# Mutating a nanobody against a bacterial protein-tyrosine-phosphatase

Target, a bacterial protein-tyrosine-phosphatase: MSAPIRILAICVHNSARSQMAEWYLNQFGEGRLAVESAGLEPGVINPLVIEVMREEGVDLSGKPTNGVFDFYRQGRLYDYVLTVCTAEQEARCPLFPGVVRRLHWDLEDPSRVTGSHEEKLEKVRRIRDDIRERAQTLAASLLAGKAAGRVQADAEKAPL

Starting nanobody, numbered sequentially along the chain: QVQLQESGGGLVQAGGSLRLSCAASGGTYSLYAMAWFRQAPGKAREFAAGIRIFGGRTDYEDSVKGRFTISRDNAKNTMYLQMNSLKPEDTAVYYCAAMEYGPPRSISDEDNYKYWGKGTQVTVSS

Folding the sequences together gives this model.
Amino acid sequence: MSAPIRILAICVHNSARSQMAEWYLNQFGEGRLAVESAGLEPGVINPLVIEVMREEGVDLSGKPTNGVFDFYRQGRLYDYVLTVCTAEQEARCPLFPGVVRRLHWDLEDPSRVTGSHEEKLEKVRRIRDDIRERAQTLAASLLAGKAAGRVQADAEKAPL
Amino acid sequence: QVQLQESGGGLVQAGGSLRLSCAASGGTYSLYAMAWFRQAPGKAREFAAGIRIFGGRTDYEDSVKGRFTISRDNAKNTMYLQMNSLKPEDTAVYYCAAMEYGPPRSISDEDNYKYWGKGTQVTVSS
């Protein structure tokens, strides 16, 4: 069984969008993607995100947030880096060696939703569902490339 | 550290029903699947039913298909096993188990499960 494709999902606080991206990509990857997430300024997981992810059968309330610079300092290696923040904030990210491709999703920030609790939940649900759809598409694309043998060629041409 | 707590076992007459529950806590974000395994007196432990966390896909041992239904309450992180049309051969200790993320692996293979409950006794009298 070949090694999984390694992905790092990055946002500012690792409190919402990157957490959801990590979870869905891992699920759609079915053990063939290895996805982690981190933030430029790690915080705590957004309570609305905890609520909407419970609707999907997962409890994020004990999950830590991670610092992207800590991961970089530890020498972690990734095949793909996915940013889910603004282009300006993306420029602050360290350059991990060996990355095949850098990807970006322009996603609404769950921490800035407004309204009643129920209105906020509905807005965060829509963001979650958008991430789920994008994660499904990305996972399918990456695994299709792996099945076609392109992963072996990329590994030979992606030195550190 | 995932912890699992079973409940709902007991004594029931053949043809009757029981509903087992397994509450999961601590780090459930890292789980791929949950399952019920059972061990009858003098026998090896065997798979009864399993469910994947995402999508809810289920699998059953042939001898329980149509009689047992596995389900999960996502909000409560609790898995259930509805056992109908119970037979004396269903008498066993029933264990809740949970599988971490990892490479694709069978949900019916007990070696793929890292976390285990202490078990709950089900006794079916004739």
């Amino acid at each position: 069984m070949s090694a999984p494709i390694r992905i790092l999902a990055i946002c500012v606080h690792n409190s919402a969008r990157s957490q959801m991206a990590e979870w869905y990509l891992n699920q759609f990857g079915e053990g063939r993607l290895a996805v982690e997430s981190a933030g430029l300024e790690p915080g705590v997981i957004n309570p609305l995100v905890i609520e909407v992810m419970r609707e999907e059968g997962v409890d994020l309330s004990g999950k830590p947030t991670n610092g992207v610079f800590d991961f970089y300092r530890q020498g972690r290696l990734y095949d793909y880096v996915l940013t889910v923040c603004t282009a300006e904030q993306e420029a602050r990210c360290p350059l991990f060696p060996g990355v095949v491709r850098r990807l970006h999703w322009d996603l609404e920030d769950p921490s800035r939703v407004t309204g009643s609790h129920e209105e906020k939940l509905e807005k965060v649900r829509r963001i979650r569902d958008d991430i789920r759809e994008r994660a499904q598409t990305l996972a399918a694309s990456l695994l299709a490339g792996k099945a076609a043998g392109r992963v072996q060629a990329d590994a030979e041409k992606a030195p550190l | 550290q995932v912890q699992l707590q079973e409940s709902g076992g007991g004594l029931v007459q053949a043809g009757g029903s029981l509903r087992l529950s397994c509450a999961a806590s601590g780090g459930t974000y890292s789980l791929y699947a949950m399952a019920w395994f059972r061990q009858a007196p003098g026998k090896a432990r065997e798979f009864a039913a399993g469910i994947r966390i995402f999508g809810g896909r289920t699998d059953y041992e042939d001898s329980v298909k149509g009689r047992f239904t596995i389900s999960r309450d996502n909000a409560k992180n609790t898995m259930y096993l509805q056992m109908n049309s119970l037979k004396p051969e269903d008498t066993a200790v029933y264990y809740c188990a949970a599988m971490e993320y990892g490479p694709p692996r069978s949900i019916s293979d007990e070696d793929n499960y890292k976390y285990w409950g202490k078990g709950t006794q089900v006794t079916v009298s004739s």

Every structure and every statement about binding here comes from prediction, not measurement.

## 1. Y29A/Y101N

Tyr29 in CDR1 rests on the target's Leu60, Gly62 and Lys63, while Tyr101 in CDR3 lies against target Asn26 and Gln27, hydrogen-bonding to the latter. With both rings removed, predicted binding is much weaker and no reliable pose emerges. Lost packing at either site could be responsible, and the starting design remains the reference.

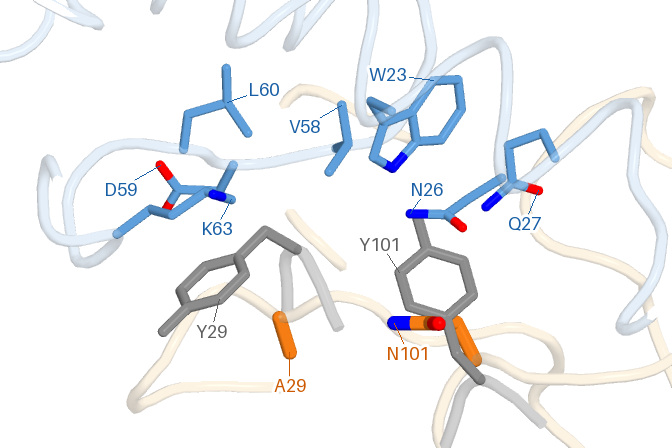
Y29A/Y101N laid onto the reference pose near target Asn26, Gln27, Leu60 and Lys63, with old side chains gray, new ones orange and target residues blue. The close-ups each come from a single predicted structure, whose polar contacts are dashed; only those that persist from model to model count as bonds in the text.

## 2. Y32A/F54Y

Tyr32 in CDR1 grazes target Glu30, and Phe54 in CDR2 sits against the target's helical Trp23, Tyr24, Gln27 and Phe28. The predicted effect is strongly negative, leaving the placement uncertain. A hydroxyl may be unwelcome in that largely aromatic patch, though losing Tyr32 could also matter.

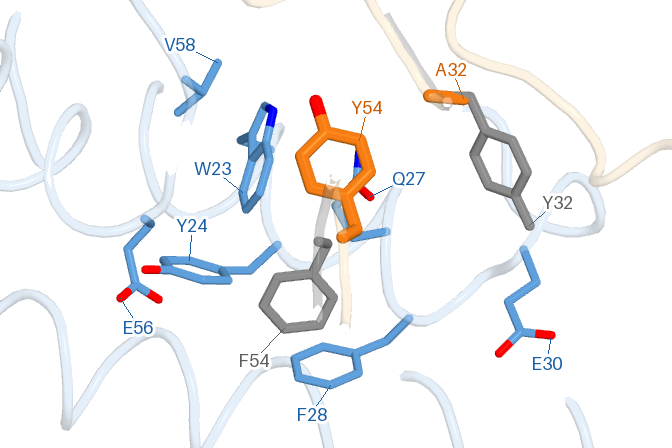
Y32A/F54Y overlaid on the reference pose, with target Trp23, Tyr24, Gln27, Phe28 and Glu30.

## 3. R52P/G102S

Arg52 in CDR2 forms a salt bridge with target Glu30, whereas Gly102 in CDR3 only brushes target Gly31. Predicted affinity is far lower, with no dependable pose. Proline removes the charge and restricts the backbone, and serine reduces CDR3's freedom, so either could be at fault.

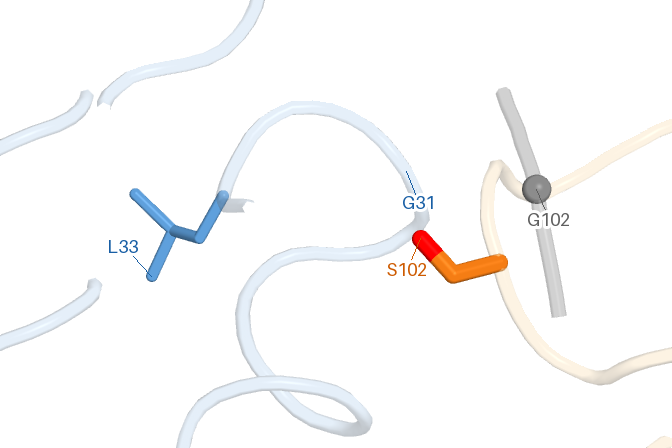
G102S overlaid on the reference pose beside target Gly31 and Leu33.

## 4. F54L/Y101W

The nanobody's Phe54 occupies the aromatic patch, and its Tyr101 contacts target Asn26 and Gln27. This pair gives stronger predicted binding and becomes the reference.

Leu54 keeps target Tyr24, Gln27 and Phe28, while neighboring Ile53 picks up target Trp23. Trp101 lies on Asn26, without the hydrogen bond to Gln27. A smaller hydrophobe at 54 may let CDR2 settle better against the helix, but the two contributions cannot be separated.

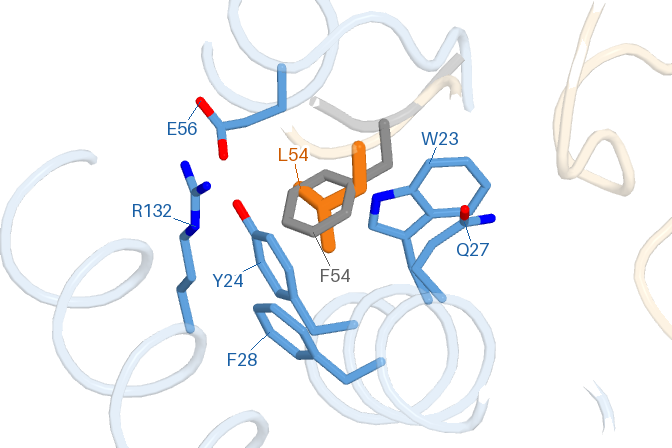
F54L among target Trp23, Tyr24, Gln27 and Phe28.

## 5. Y29F/L31F

Both mutations fall in CDR1, where Tyr29 now leans on target Lys63 and the backbone of Leu31 hydrogen-bonds to target Gln27. Predicted binding is far weaker, and the nanobody has no convincing placement. The missing hydroxyl might matter, or a bulky ring at 31 might displace the loop.

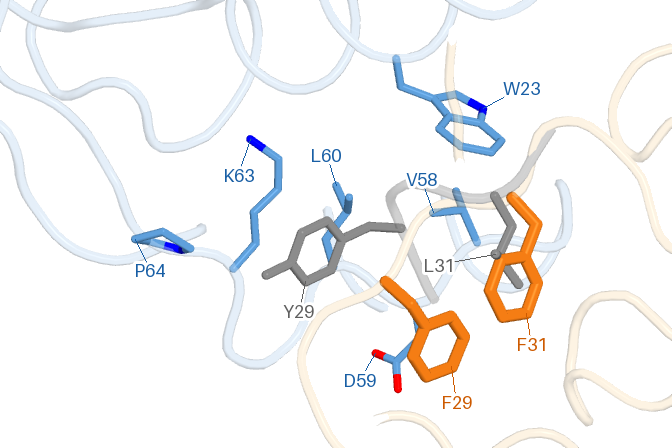
Y29F/L31F overlaid on the reference pose, with target Trp23, Leu60, Lys63 and Pro64.

## 6. Y32D/P103K

In this reference, nanobody Tyr32 rests on target Gln27 and Glu30, and Pro103 in CDR3 skims target Met1 and Gly31. The predicted effect is negative, and the pose is unreliable. Aspartate is the more obvious suspect, since it replaces a packing ring with negative charge near Glu30.

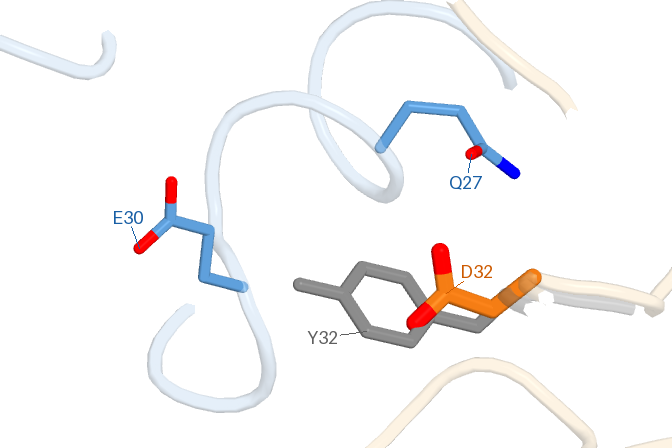
Y32D beside target Gln27 and Glu30.

## 7. Y29L/L54Y

Nanobody Tyr29 contacts target Lys63, and Leu54 nestles against target Tyr24, Gln27 and Phe28. Predicted affinity is much lower, with no settled pose. Both variants carrying Tyr54 have now lost ground, but each has a second mutation that could explain it.

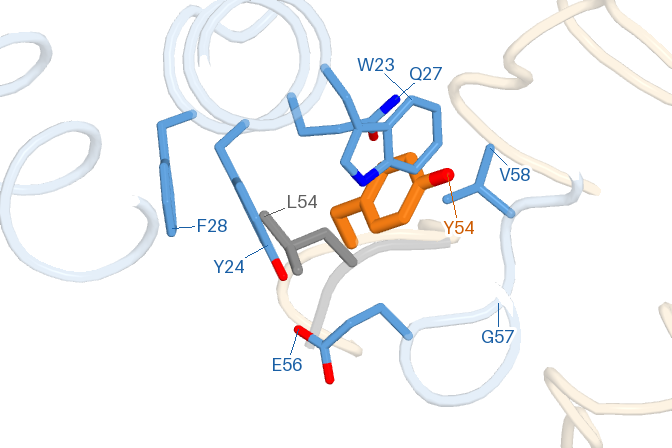
L54Y overlaid on the reference pose near target Trp23, Tyr24, Gln27 and Phe28.

## 8. Y29I

Only nanobody Tyr29, the partner of target Lys63, changes here. The result is much weaker predicted binding and no trustworthy pose. Hydrophobicity alone is evidently insufficient: a short, branched side chain probably cannot cover the lysine's aliphatic stem as a broad ring does.

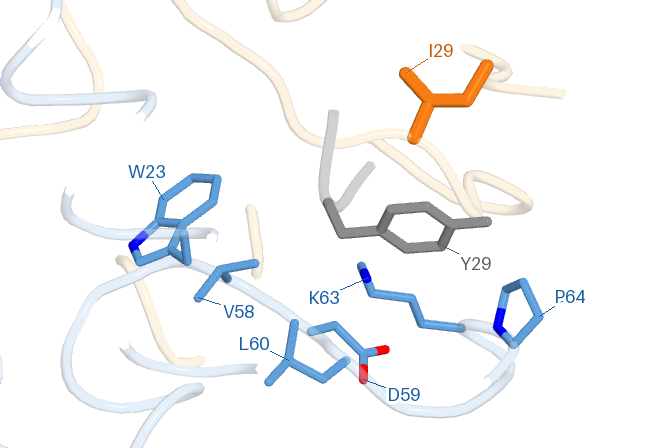
Y29I overlaid on the reference pose, with target Val58, Asp59, Leu60, Lys63 and Pro64.

## 9. P104R/R105Y

Neither Pro104 nor Arg105 in CDR3 holds a consistent target contact in the reference. Predicted affinity is higher, so both mutations carry forward.

Arg104 now lies against target Gly31, and Tyr105 lightly touches target Met1. CDR3 may gain a little packing at the edge of the interface, although these modest contacts do not show which mutation helps.

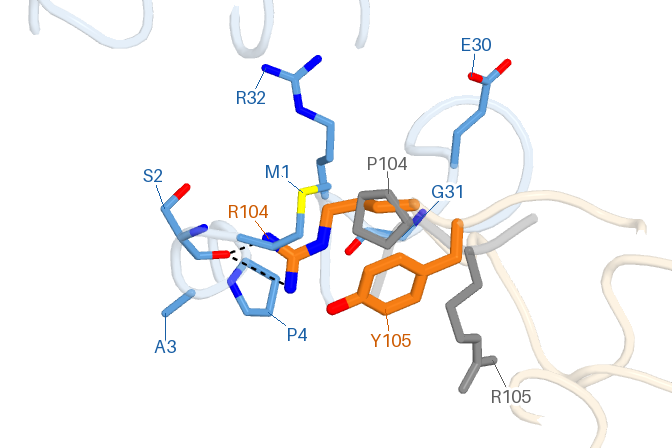
P104R/R105Y near target Met1, Glu30, Gly31 and Arg32.

## 10. Y29T/R104M

Nanobody Tyr29 contacts target Lys63 and, in the current reference, hydrogen-bonds through its backbone to target Trp23. Arg104 sits on target Gly31. Here the predicted effect is strongly negative, with no credible pose. Threonine is small and branched, so the isoleucine result points toward position 29 without clearing Met104.

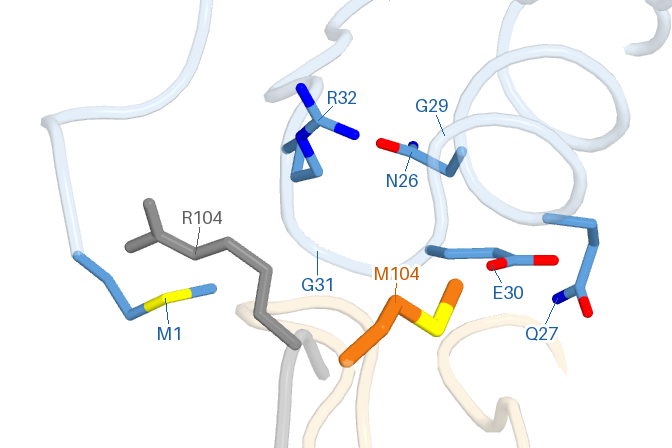
R104M overlaid on the reference pose beside target Glu30, Gly31 and Arg32.

## 11. Y29R/I53S

This variant replaces nanobody Tyr29, next to target Trp23 and Lys63, and Ile53 of CDR2, which lies on target Trp23 and Gly57. Predicted binding is far weaker, and the docking is uncertain. Arginine would bring positive charge toward Lys63, while serine gives up hydrophobic contact with Trp23. Either is a plausible cost.

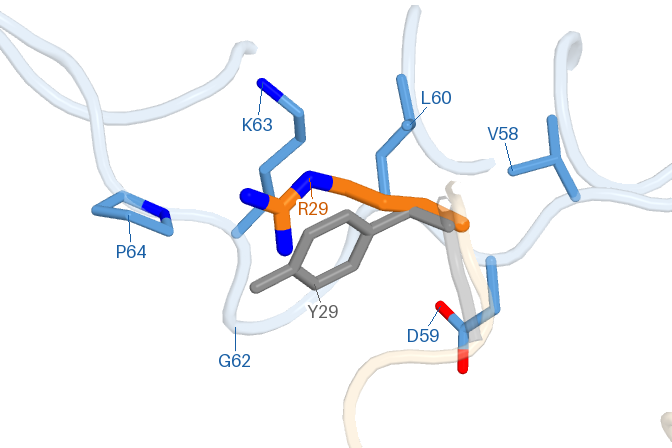
Y29R overlaid on the reference pose near target Asp59, Leu60, Gly62 and Lys63.

## 12. Y29L

Leucine, previously paired with L54Y, now appears alone in place of nanobody Tyr29, which touches target Trp23 and Lys63. Predicted affinity is much lower, again without a reliable pose. Any of these residues could offer the backbone hydrogen bond, so the side chain's size and flat shape probably matter.

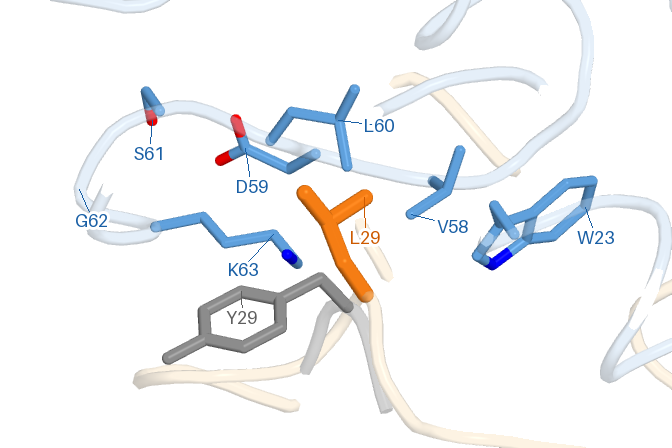
Y29L overlaid on the reference pose, with target Trp23, Leu60, Gly62 and Lys63.

## 13. P103K

Pro103 in CDR3 makes only glancing contact with target Gly31. On its own, this mutation has a positive predicted effect and joins the reference.

Lys103 brushes target Glu30 and Gly31, while nanobody Arg104 comes close to the like-charged target Arg32. No salt bridge appears, so these contacts hardly explain the gain. Longer-range attraction to Glu30 or a freer backbone may contribute. The result also casts more suspicion on Y32D in variant 6, although the background differs.

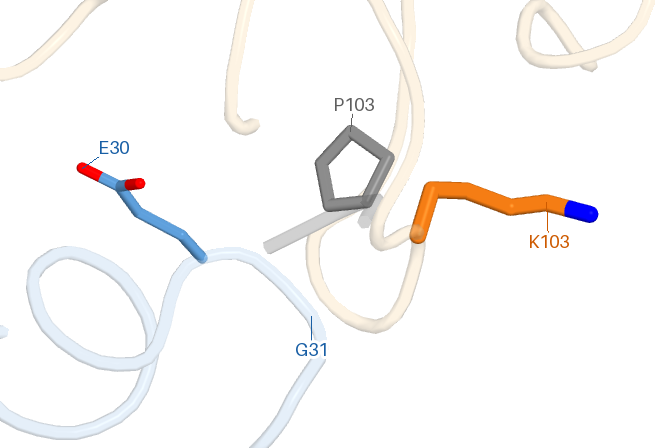
P103K beside target Glu30 and Gly31.

## 14. L54M/Y105N

Nanobody Leu54 contacts target Trp23, Tyr24, Gln27 and Phe28, and Tyr105 just reaches target Met1. Together, the mutations make predicted binding much weaker.

Met54 keeps all four partners, and Asn105 lies against target Glu30. Elsewhere, nanobody Tyr29 loses its backbone hydrogen bond to Trp23, and Arg104 leaves Gly31. That suggests a shift across the interface, which cannot be assigned to one mutation.

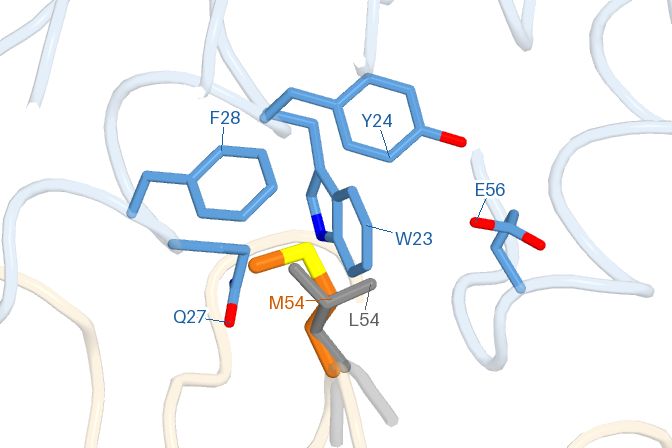
L54M among target Trp23, Tyr24, Gln27 and Phe28.

## 15. I53Y

Ile53 in CDR2 spans target Trp23 and Gly57. With tyrosine there, predicted affinity is far lower.

Tyr53 retains Trp23 but not Gly57. Framework Asn74 gains contact with target Glu56, and nanobody Arg104 loses target Gly31. The ring is probably too bulky for this spot and alters how the nanobody sits.

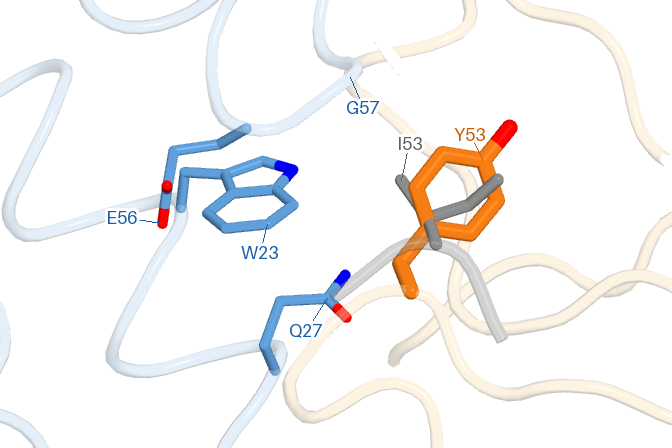
I53Y with target Trp23, Gln27, Glu56 and Gly57.

## 16. Y29W/W101Y/R104P

Nanobody Tyr29 touches target Trp23 and Lys63, Trp101 rests on target Trp23 and Asn26, and Arg104 lies against target Gly31 and the like-charged Arg32. The mutations at 101 and 104 restore the starting residues. Predicted binding is stronger, and this variant becomes the reference.

Trp29 keeps the backbone hydrogen bond to Trp23 and spreads over target Gly62, Lys63 and Pro64. Tyr101 holds Asn26, Pro104 has no persistent contact, and nanobody Tyr32 leaves target Glu30. Broader coverage of the loop and relief of charge repulsion are both plausible gains, but neither is isolated.

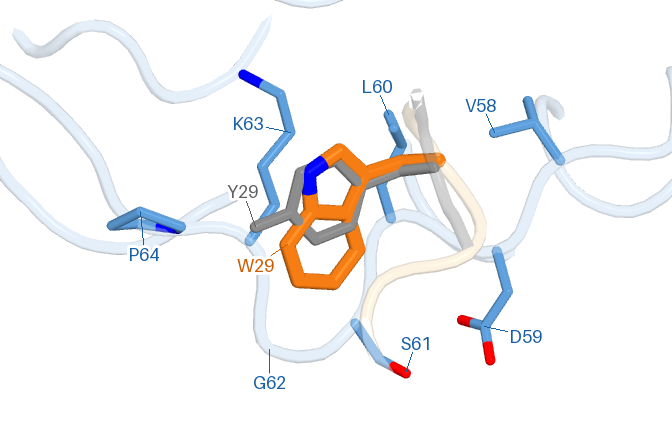
Y29W beside target Leu60, Gly62, Lys63 and Pro64.

## The final design

Variant 16 is the best overall, carrying Y29W/F54L/P103K/R105Y relative to the start. Its predicted affinity is far higher than the starting design's, and its interface is modelled with confidence.

Final sequence: QVQLQESGGGLVQAGGSLRLSCAASGGTWSLYAMAWFRQAPGKAREFAAGIRILGGRTDYEDSVKGRFTISRDNAKNTMYLQMNSLKPEDTAVYYCAAMEYGKPYSISDEDNYKYWGKGTQVTVSS

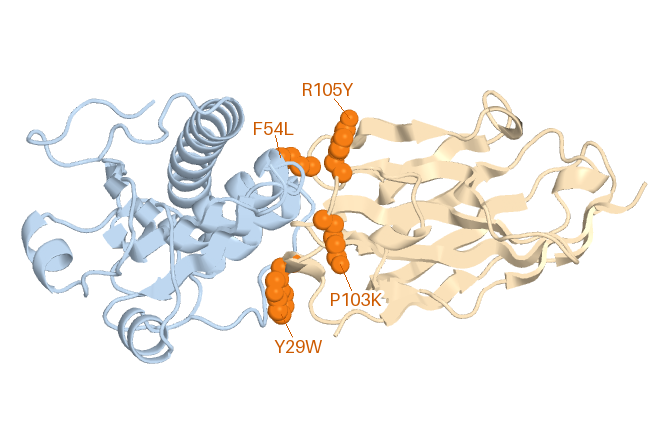
The whole final complex, with the target pale blue, the nanobody pale orange and side chains that differ from the start as orange spheres.

## What this target wants

The predictions favor a large aromatic at nanobody position 29, tyrosine or tryptophan, against the target loop around Lys63. They also favor compact aliphatic side chains in CDR2: Ile53 on target Trp23 and Gly57, and Leu54 on target Trp23, Tyr24, Gln27 and Phe28.

Around this core, the nanobody's Leu31 backbone and Tyr32 ring engage target Gln27, and an aromatic at 101 covers target Asn26. Framework Arg72 and Asn74 hydrogen-bond to the target backbone at Gly57 and Glu55, respectively, though neither is tested by mutation. At the CDR3 edge, lysine is favored at 103, and Tyr105 ends up against target Glu30.

The clearest things to avoid are leucine or isoleucine at nanobody position 29 and tyrosine at 53, each of which sharply lowers predicted affinity alone. Small or charged residues at 29, tyrosine or methionine at 54 and aspartate at 32 also look unfavorable, but that evidence comes only from combined mutations.